What does a nanobody need to hold a DUF2171 domain?

What does the binder have to cover on this target, a DUF2171 domain-containing protein from unclassified Stenotrophomonas? It faces a patch that mixes acidic, aromatic and greasy side chains on helices with the exposed edge of a strand. Everything here is computed, not measured: the structures are models, and each change in binding is a structure prediction model's judgment of that variant's interface.

The target chain reads: MKYYDGQEVLLGDHVSLGGEMAGSVVAVIDTGEYSQGYLVEDWSYLSAGTLVISPDAGLVHYPVPDQDLVLIRRR

The binder is a nanobody, and it begins as: QVQLVESGGGLVQAGGSLRLSCAASGSSFIFVGMGWYRQAPGKQREVVATSTSGGSTYYADSVKGRFTISRDNDKNTVDLQMNNLKPEDTADYYCRADLYPSEHILRTYWGQGTQVTVSS

The predicted pose of the binder on its target:
Amino acid sequence: MKYYDGQEVLLGDHVSLGGEMAGSVVAVIDTGEYSQGYLVEDWSYLSAGTLVISPDAGLVHYPVPDQDLVLIRRR
Amino acid sequence: QVQLVESGGGLVQAGGSLRLSCAASGSSFIFVGMGWYRQAPGKQREVVATSTSGGSTYYADSVKGRFTISRDNDKNTVDLQMNNLKPEDTADYYCRADLYPSEHILRTYWGQGTQVTVSS
Repeated sequence: MKYYDGQEVLLGDHVSLGGEMAGSVVAVIDTGEYSQGYLVEDWSYLSAGTLVISPDAGLVHYPVPDQDLVLIRRR
Repeated sequence: QVQLVESGGGLVQAGGSLRLSCAASGSSFIFVGMGWYRQAPGKQREVVATSTSGGSTYYADSVKGRFTISRDNDKNTVDLQMNNLKPEDTADYYCRADLYPSEHILRTYWGQGTQVTVSS
């Protein structure tokens, strides 16, 4: 799974969701990588993409690379 | 506002069957995922079965071959047929449904639960 600019999406990445919203990558569904507290049984049904948790937006799912999902920094 | 209402729980003898039903109210959306979870006293909530809008299903190993999940997108319902029930199936059963209320934002909704008691 990649950002729109071609960098790899990694667990714990600090990201922008557009506007002033930010979040952290909690799952990379394509590769089966899940942060603590996120179970594969709960989320693998989405089949592909990135899960991001944001204080402002809650849980956000990007099934494909999205221009609004931008890497701010690695964990 | 989305509300999930479970029904069909009760007391049943081991080897018996029950059918749980969950209906979503207050929404015309098609949920991307629906499923059943359970929680026994003193244990963490665990997945029992899930179904996607595309028809894919998942079952916990402990219920495979005994439980069947089915969903009706027209009625916004998800049912759990539970056969060959065992005392260890005793738990509160909760309906879960997921949808996108807007682009990318994912929301999970839970029902209030329905009790299943399996006596020996």

How do the two meet? Numbers simply count along each chain. On the target, E41, D42, W43, Y45 and L46 lie in helices, A57, L59, V60 and H61 in strands, and P63 in a loop. The binder's V32 (CDR1) and T52 (CDR2) pack on Y45, while framework Y37 and V47 meet D42 and E41. Most of the rest is CDR3: R96 pairs with D42, D98 with Y45, Y100 and H104 with H61, and L106 with W43 and L59. This starting design is the first baseline.

I only have budget for variants that improve binding. Does Y100Q + H104Q + I105Y, all in CDR3, qualify? It doesn't; predicted binding goes down by a large margin, and the baseline stays. Y100 packs on the target's H61 and hydrogen-bonds to it. H104 bonds to H61 through backbone and side chain, packs on Y62 and reaches D66, while I105 only grazes A57 and L59. With the swaps, the model finds no placement it trusts. Glutamine has no aromatic ring, which may weaken the grip on H61, but the three swaps can't be separated.

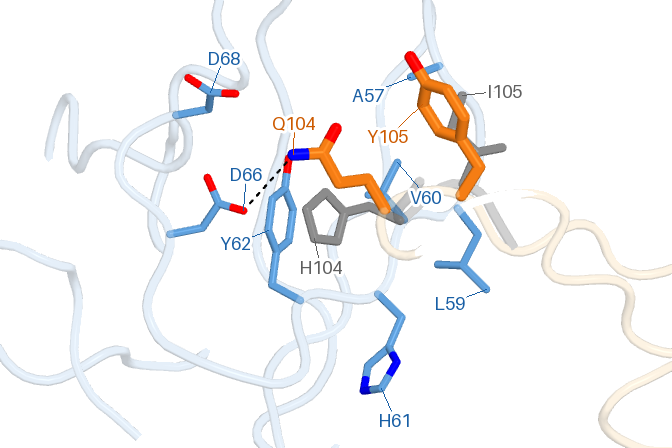
Close-up of H104Q and I105Y, with the old side chains gray, the new ones orange and target residues including H61, Y62 and D66 blue. Each close-up shows one of several predicted models, with close polar atoms joined by dashes; only those that persist from model to model count as bonds in the text.

Suppose someone swapped in E103R, also in CDR3. Would that be an upgrade for binding? Yes, a plain upgrade by prediction, and R103 joins the baseline. E103 sits close to the target's D66, two negative charges facing each other. R103 forms a salt bridge with D66 instead, so the likely reason is a repulsion turned into an attraction.

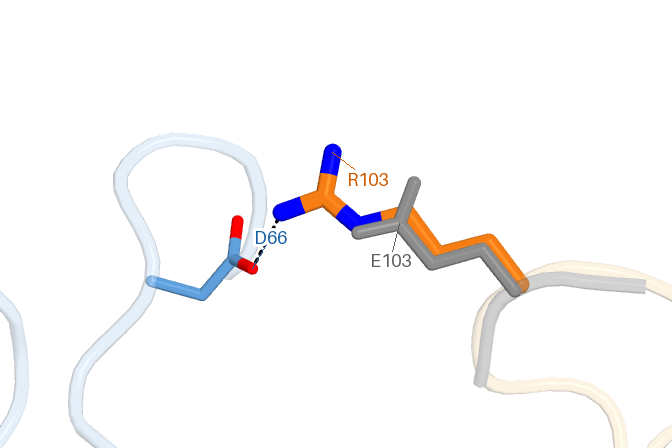
Close-up of E103R beside the target's D66.

Does the S28T + V32P + I105N variant, two swaps in CDR1 and one in CDR3, show enhanced affinity over the baseline? No, it is predicted to be greatly diminished, so the baseline is unchanged. S28 has no steady contact, V32 packs on the target's Y45, and I105 lies lightly against A57 and L59. None of the replacements is placed with confidence. Proline stiffens the backbone, which may disturb the loop at V32, though nothing here isolates that swap.

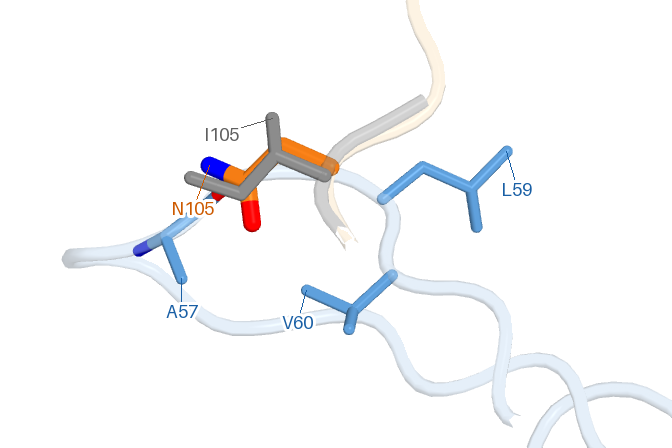
Close-up of I105N, with the target's A57, L59 and V60.

Where does the L106W + R107K candidate, at the end of CDR3, stand relative to the baseline in terms of binding the target? Far behind it, the model predicts, and the baseline holds. L106 packs on the target's W43 and L59 and bonds backbone to backbone with L59; the side chain of R107 bonds to the backbone of A57. Both contacts go unresolved in the variant. Tryptophan is much bulkier than leucine and may not fit, but R107K could share the blame.

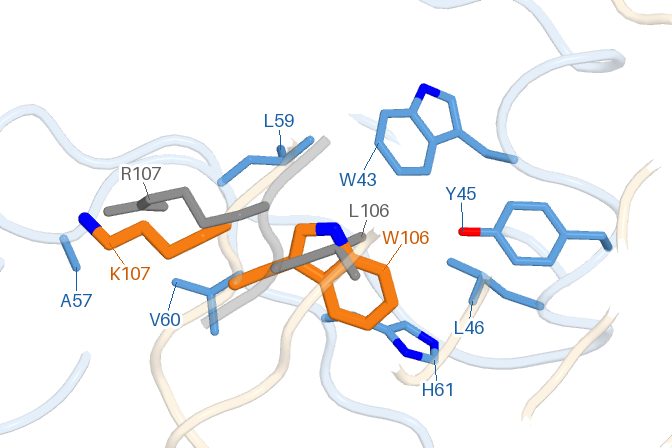
Close-up of L106W and R107K, with target residues including W43, A57 and L59.

Is binding lost with H104I, a single swap in CDR3? Yes, predicted binding declines sharply, and H104 remains in the baseline. Its side chain bonds to the backbone of the target's H61 and to D66, and it packs on Y62. Isoleucine's side chain can't hydrogen-bond at all, which probably explains the loss. The backbone link to H61 isn't confidently kept either.

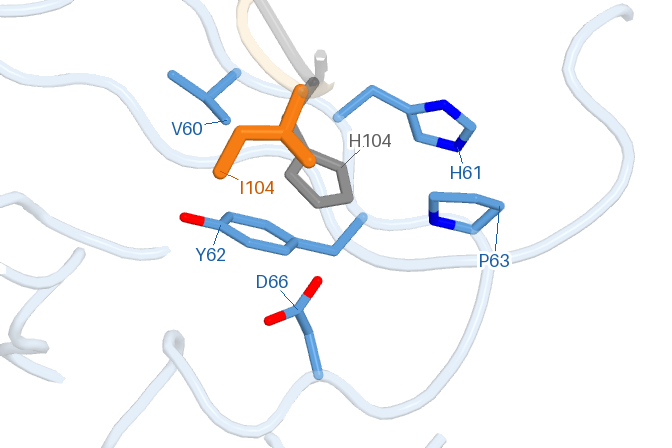
Close-up of H104I, with target residues including H61, Y62 and D66.

What about I105W + R107E, both in CDR3: does that pair qualify for a budget reserved for better binders? It doesn't; the computed binding falls a long way, and the baseline stands. I105 makes only light contact with the target's A57 and L59, while R107 bonds to the backbone of A57. Neither new side chain gets a reliable position. R107E reverses a charge and I105W adds bulk, but the contacts don't show which matters.

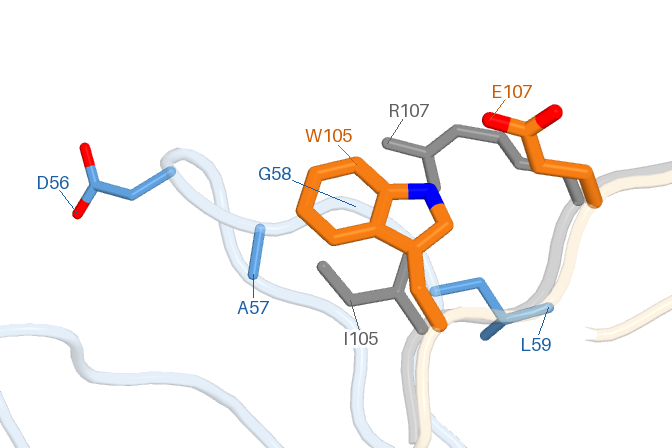
Close-up of I105W and R107E, with the target's D56, A57, G58 and L59.

Suppose G33L in CDR1 and I105R in CDR3 go in together. Is that an upgrade? Yes, a large one by prediction, and both become part of the baseline. G33 merely brushes the target's Y45, whereas L33 packs on it; R105 packs on A57, where I105 had only light contact. L106 now packs on L46, and R107 loses its bond to the backbone of A57. The added greasy surface against Y45 is a likely contributor, though the pair is only tested jointly.

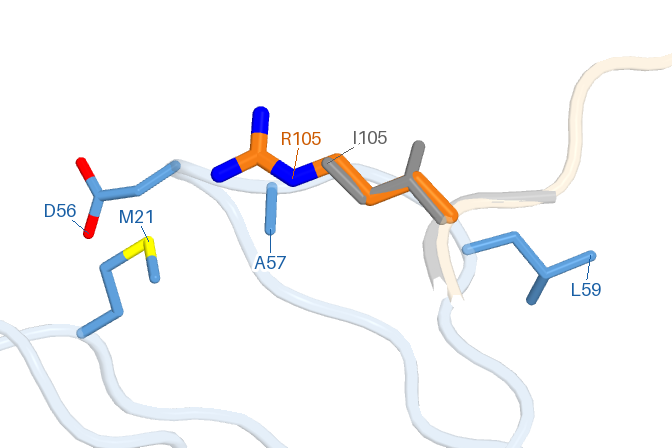
Close-up of I105R, with the target's M21, D56, A57 and L59.

Does V32W + L33I + L106Y, two swaps in CDR1 and one in CDR3, show enhanced affinity over this new baseline? No, predicted affinity is severely diminished, and the baseline is kept. V32 and L33 both pack on the target's Y45; L106 packs on W43 and L46 and bonds through its backbone to L59. The variant has no dependable pose. Larger rings at 32 and 106 may crowd a close-fitting surface, but the swaps aren't separated.

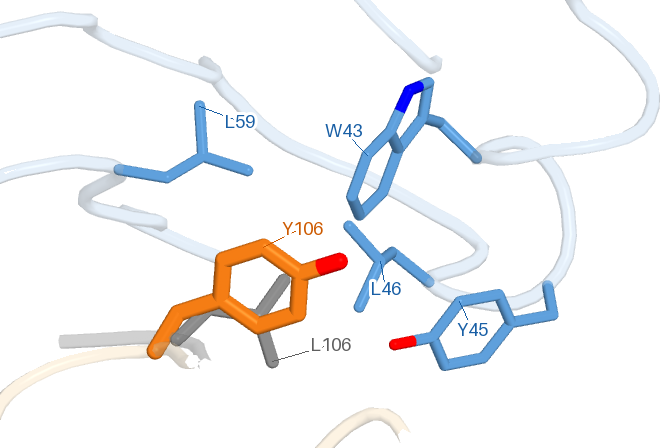
Close-up of L106Y, the variant laid onto the earlier design's pose, with the target's W43, Y45, L46 and L59.

Would you please tell me where R107K, a single CDR3 swap, stands relative to the baseline? Level with it, by prediction, so R107 stays. In this baseline R107 has no steady contact with the target, and neither does K107. The swap also keeps the positive charge, so little changes. That makes R107K a less likely culprit in its earlier pairing with L106W, although R107 did touch the target then.

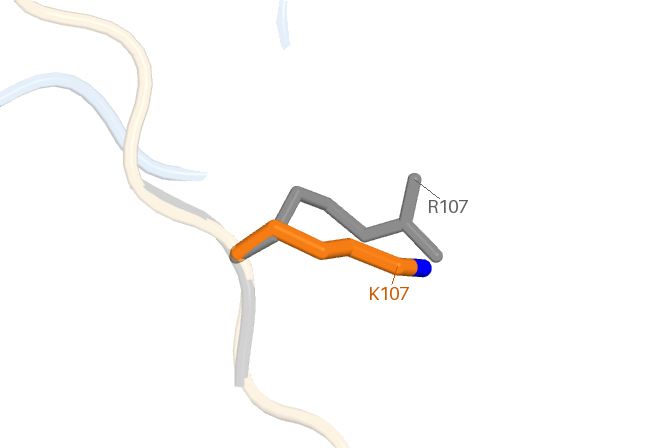
Close-up of R107K, with no target residue near enough to be drawn.

Is binding preserved with T52I + R103S + H104W, one swap in CDR2 and two in CDR3? No, a steep decline is predicted, and the baseline doesn't move. T52 packs on the target's Y45, R103 now only skims D66, and H104 keeps its bonds to H61 and D66 and its packing on Y62. The model can't settle any of the three replacements. Tryptophan is far larger than histidine and may not fit at 104, but the other swaps cloud the picture.

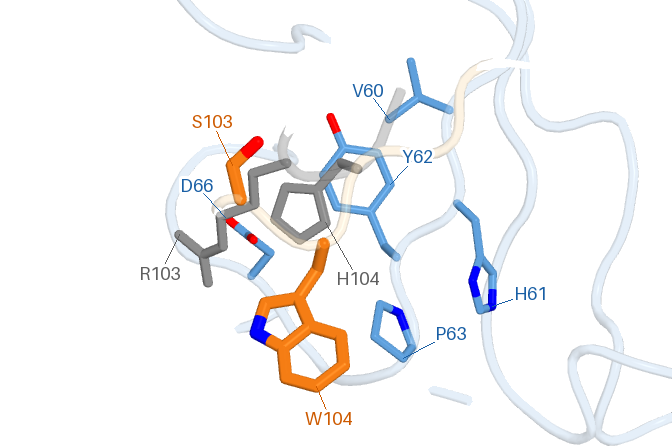
Close-up of H104W and R103S, with target residues including H61, Y62 and D66.

If only improvements are worth paying for, does L106V in CDR3 qualify? It doesn't; binding is predicted to go down, plainly though not drastically, and L106 stays. V106 still packs on the target's W43 and keeps the backbone link to L59, but it gives up L46. Valine is smaller than leucine, which fits that loss. Y100 gains a bond to the backbone of H61, evidently not enough to compensate.

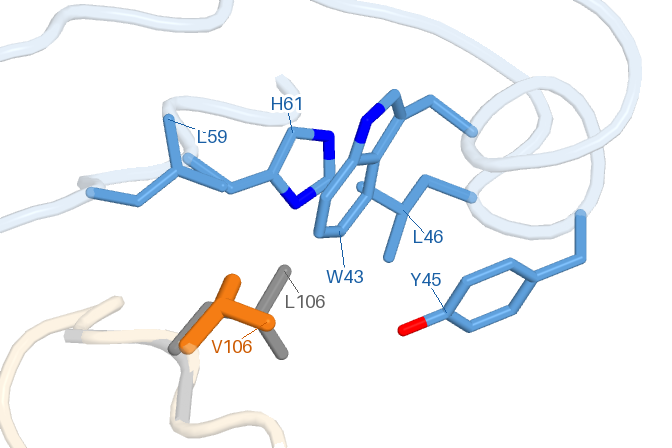
Close-up of L106V, with target residues including W43, L46 and L59.

Suppose the same L106V comes with P101L and H104N, all in CDR3. Is the trio an upgrade? Yes, a plain one by prediction, and all three enter the baseline. Position 101 has no steady contact before or after. N104 keeps both bonds to the target's H61 and packs on it, while giving up Y62 and D66. V106 again loses L46, but Y100 now packs there. That may make up for the smaller valine; which swap brings it about is unclear.

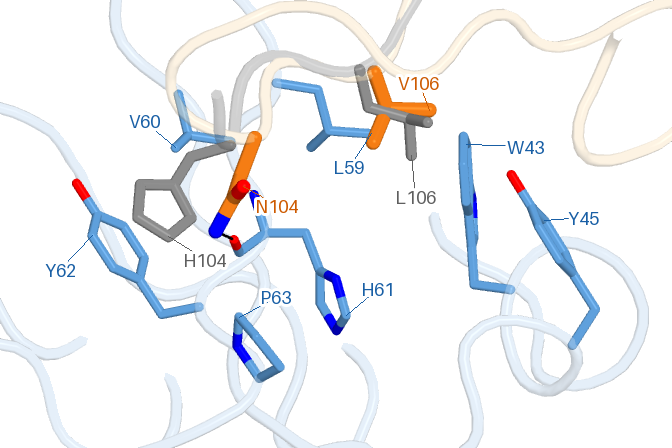
Close-up of H104N and L106V, with target residues including W43, L59, H61 and Y62.

Does Y100D, in CDR3, show enhanced affinity over the updated baseline? No, it is predicted to be plainly diminished, and Y100 stays. Y100 packs on the target's L46 and H61 and hydrogen-bonds to H61; D100 makes no steady contact. N104 also loses its side-chain bond to the backbone of H61, and V106 its packing on W43. Aspartate is small and charged, a poor substitute for an aromatic ring beside L46.

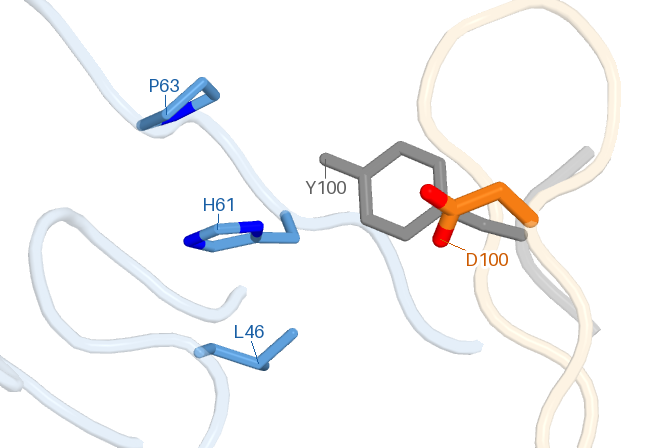
Close-up of Y100D, with the target's L46, H61 and P63.

Where does R105D + V106L, in CDR3, stand relative to the baseline? Far behind it, by prediction, and the baseline remains. L106 regains the target's L46 and still packs on W43, yet the whole pose shifts and Y100 loses L46. D105 touches A57 and L59 as lightly as R105 did. The charge reversal at 105 may hurt, but the contacts don't settle the cause.

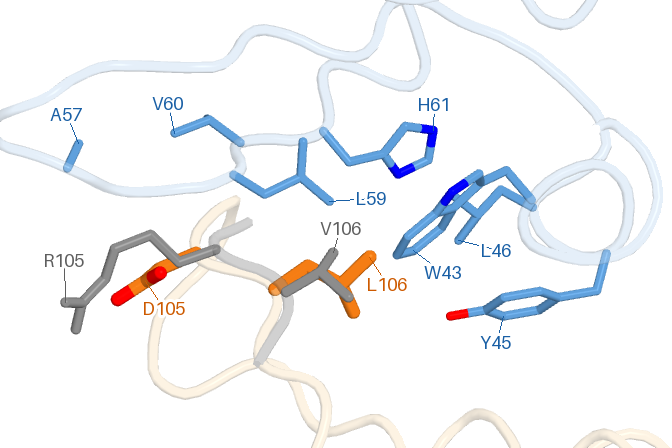
Close-up of V106L and R105D, with target residues including W43, L46, A57 and L59.

Is binding lost with Y58P in CDR2 plus D98E in CDR3? Yes, the model expects a heavy loss, and the baseline is retained. Y58 only grazes the target's E41, while D98 bonds to Y45 and packs on it. Neither replacement is confidently placed. Glutamate keeps the charge but is longer, so it may not fit as D98 does; Y58P could equally be involved.

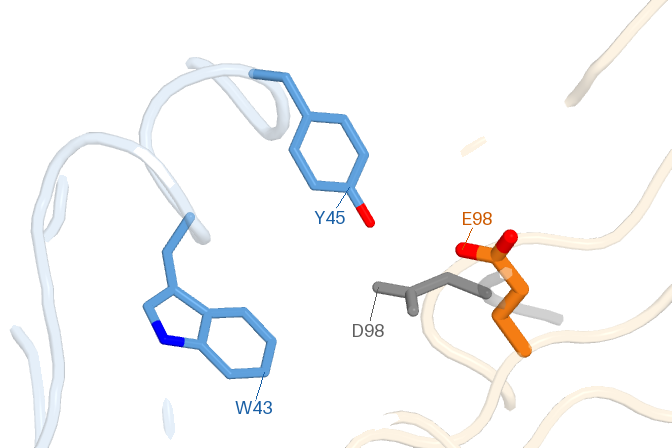
Close-up of D98E, with the target's W43 and Y45.

Does L33N, a lone CDR1 swap, earn a place in a budget for improved binding? It doesn't; predicted binding drops severely, and L33 stays. L33 packs on the target's Y45, and the variant has no trustworthy pose. Asparagine is polar where leucine is greasy, which probably costs that packing.

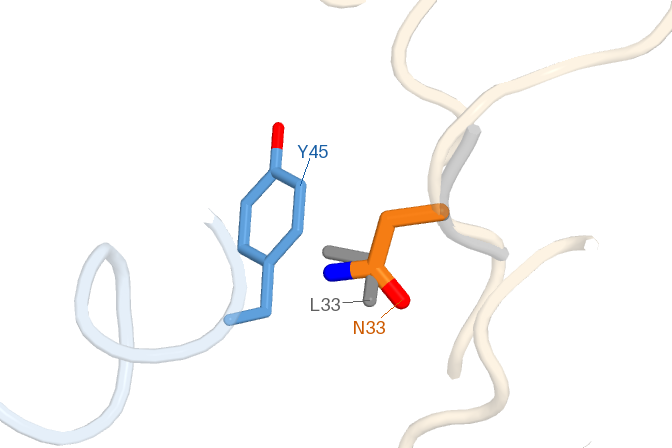
Close-up of L33N, the variant laid onto the earlier design's pose, with the target's Y45.

Which design ends up best? The one carrying E103R, G33L, I105R, P101L, H104N and L106V, predicted to bind far better than the start: QVQLVESGGGLVQAGGSLRLSCAASGSSFIFVLMGWYRQAPGKQREVVATSTSGGSTYYADSVKGRFTISRDNDKNTVDLQMNNLKPEDTADYYCRADLYLSRNRVRTYWGQGTQVTVSS

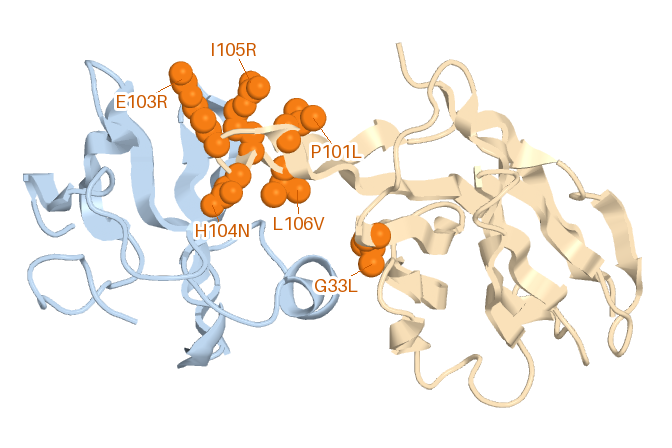
The whole final complex, target pale blue and binder pale orange, with the side chains that differ from the start as orange spheres.

So what does this target want from a binder? The predictions favor a greasy CDR1 against the target's Y45, with V32 and L33 both packing there; asparagine at 33 is strongly disfavored. T52 and D98 also hold Y45, and their replacements appear only in failing groups. Y37 and R96 bond to D42 and V47 packs on E41, though no swap tests them.

In CDR3, the predictions favor tyrosine at 100, for L46 and H61, and at 104 a side chain that can bond to the backbone of H61. Histidine and asparagine both do so, while isoleucine fails alone. At 106, a mid-sized greasy residue suits W43 beside the backbone link to L59: leucine beats valine in one setting, yet valine belongs to the best design, and tryptophan and tyrosine appear only in failing groups. Positive charge is favored at 103, near D66, and arginine at 105 arrives with a large gain shared with L33. Position 107 tolerates lysine or arginine. Best avoided are negative charge near D66 and the loss of the ring at 100; bulky rings at 104 or 106 are suspect rather than proven.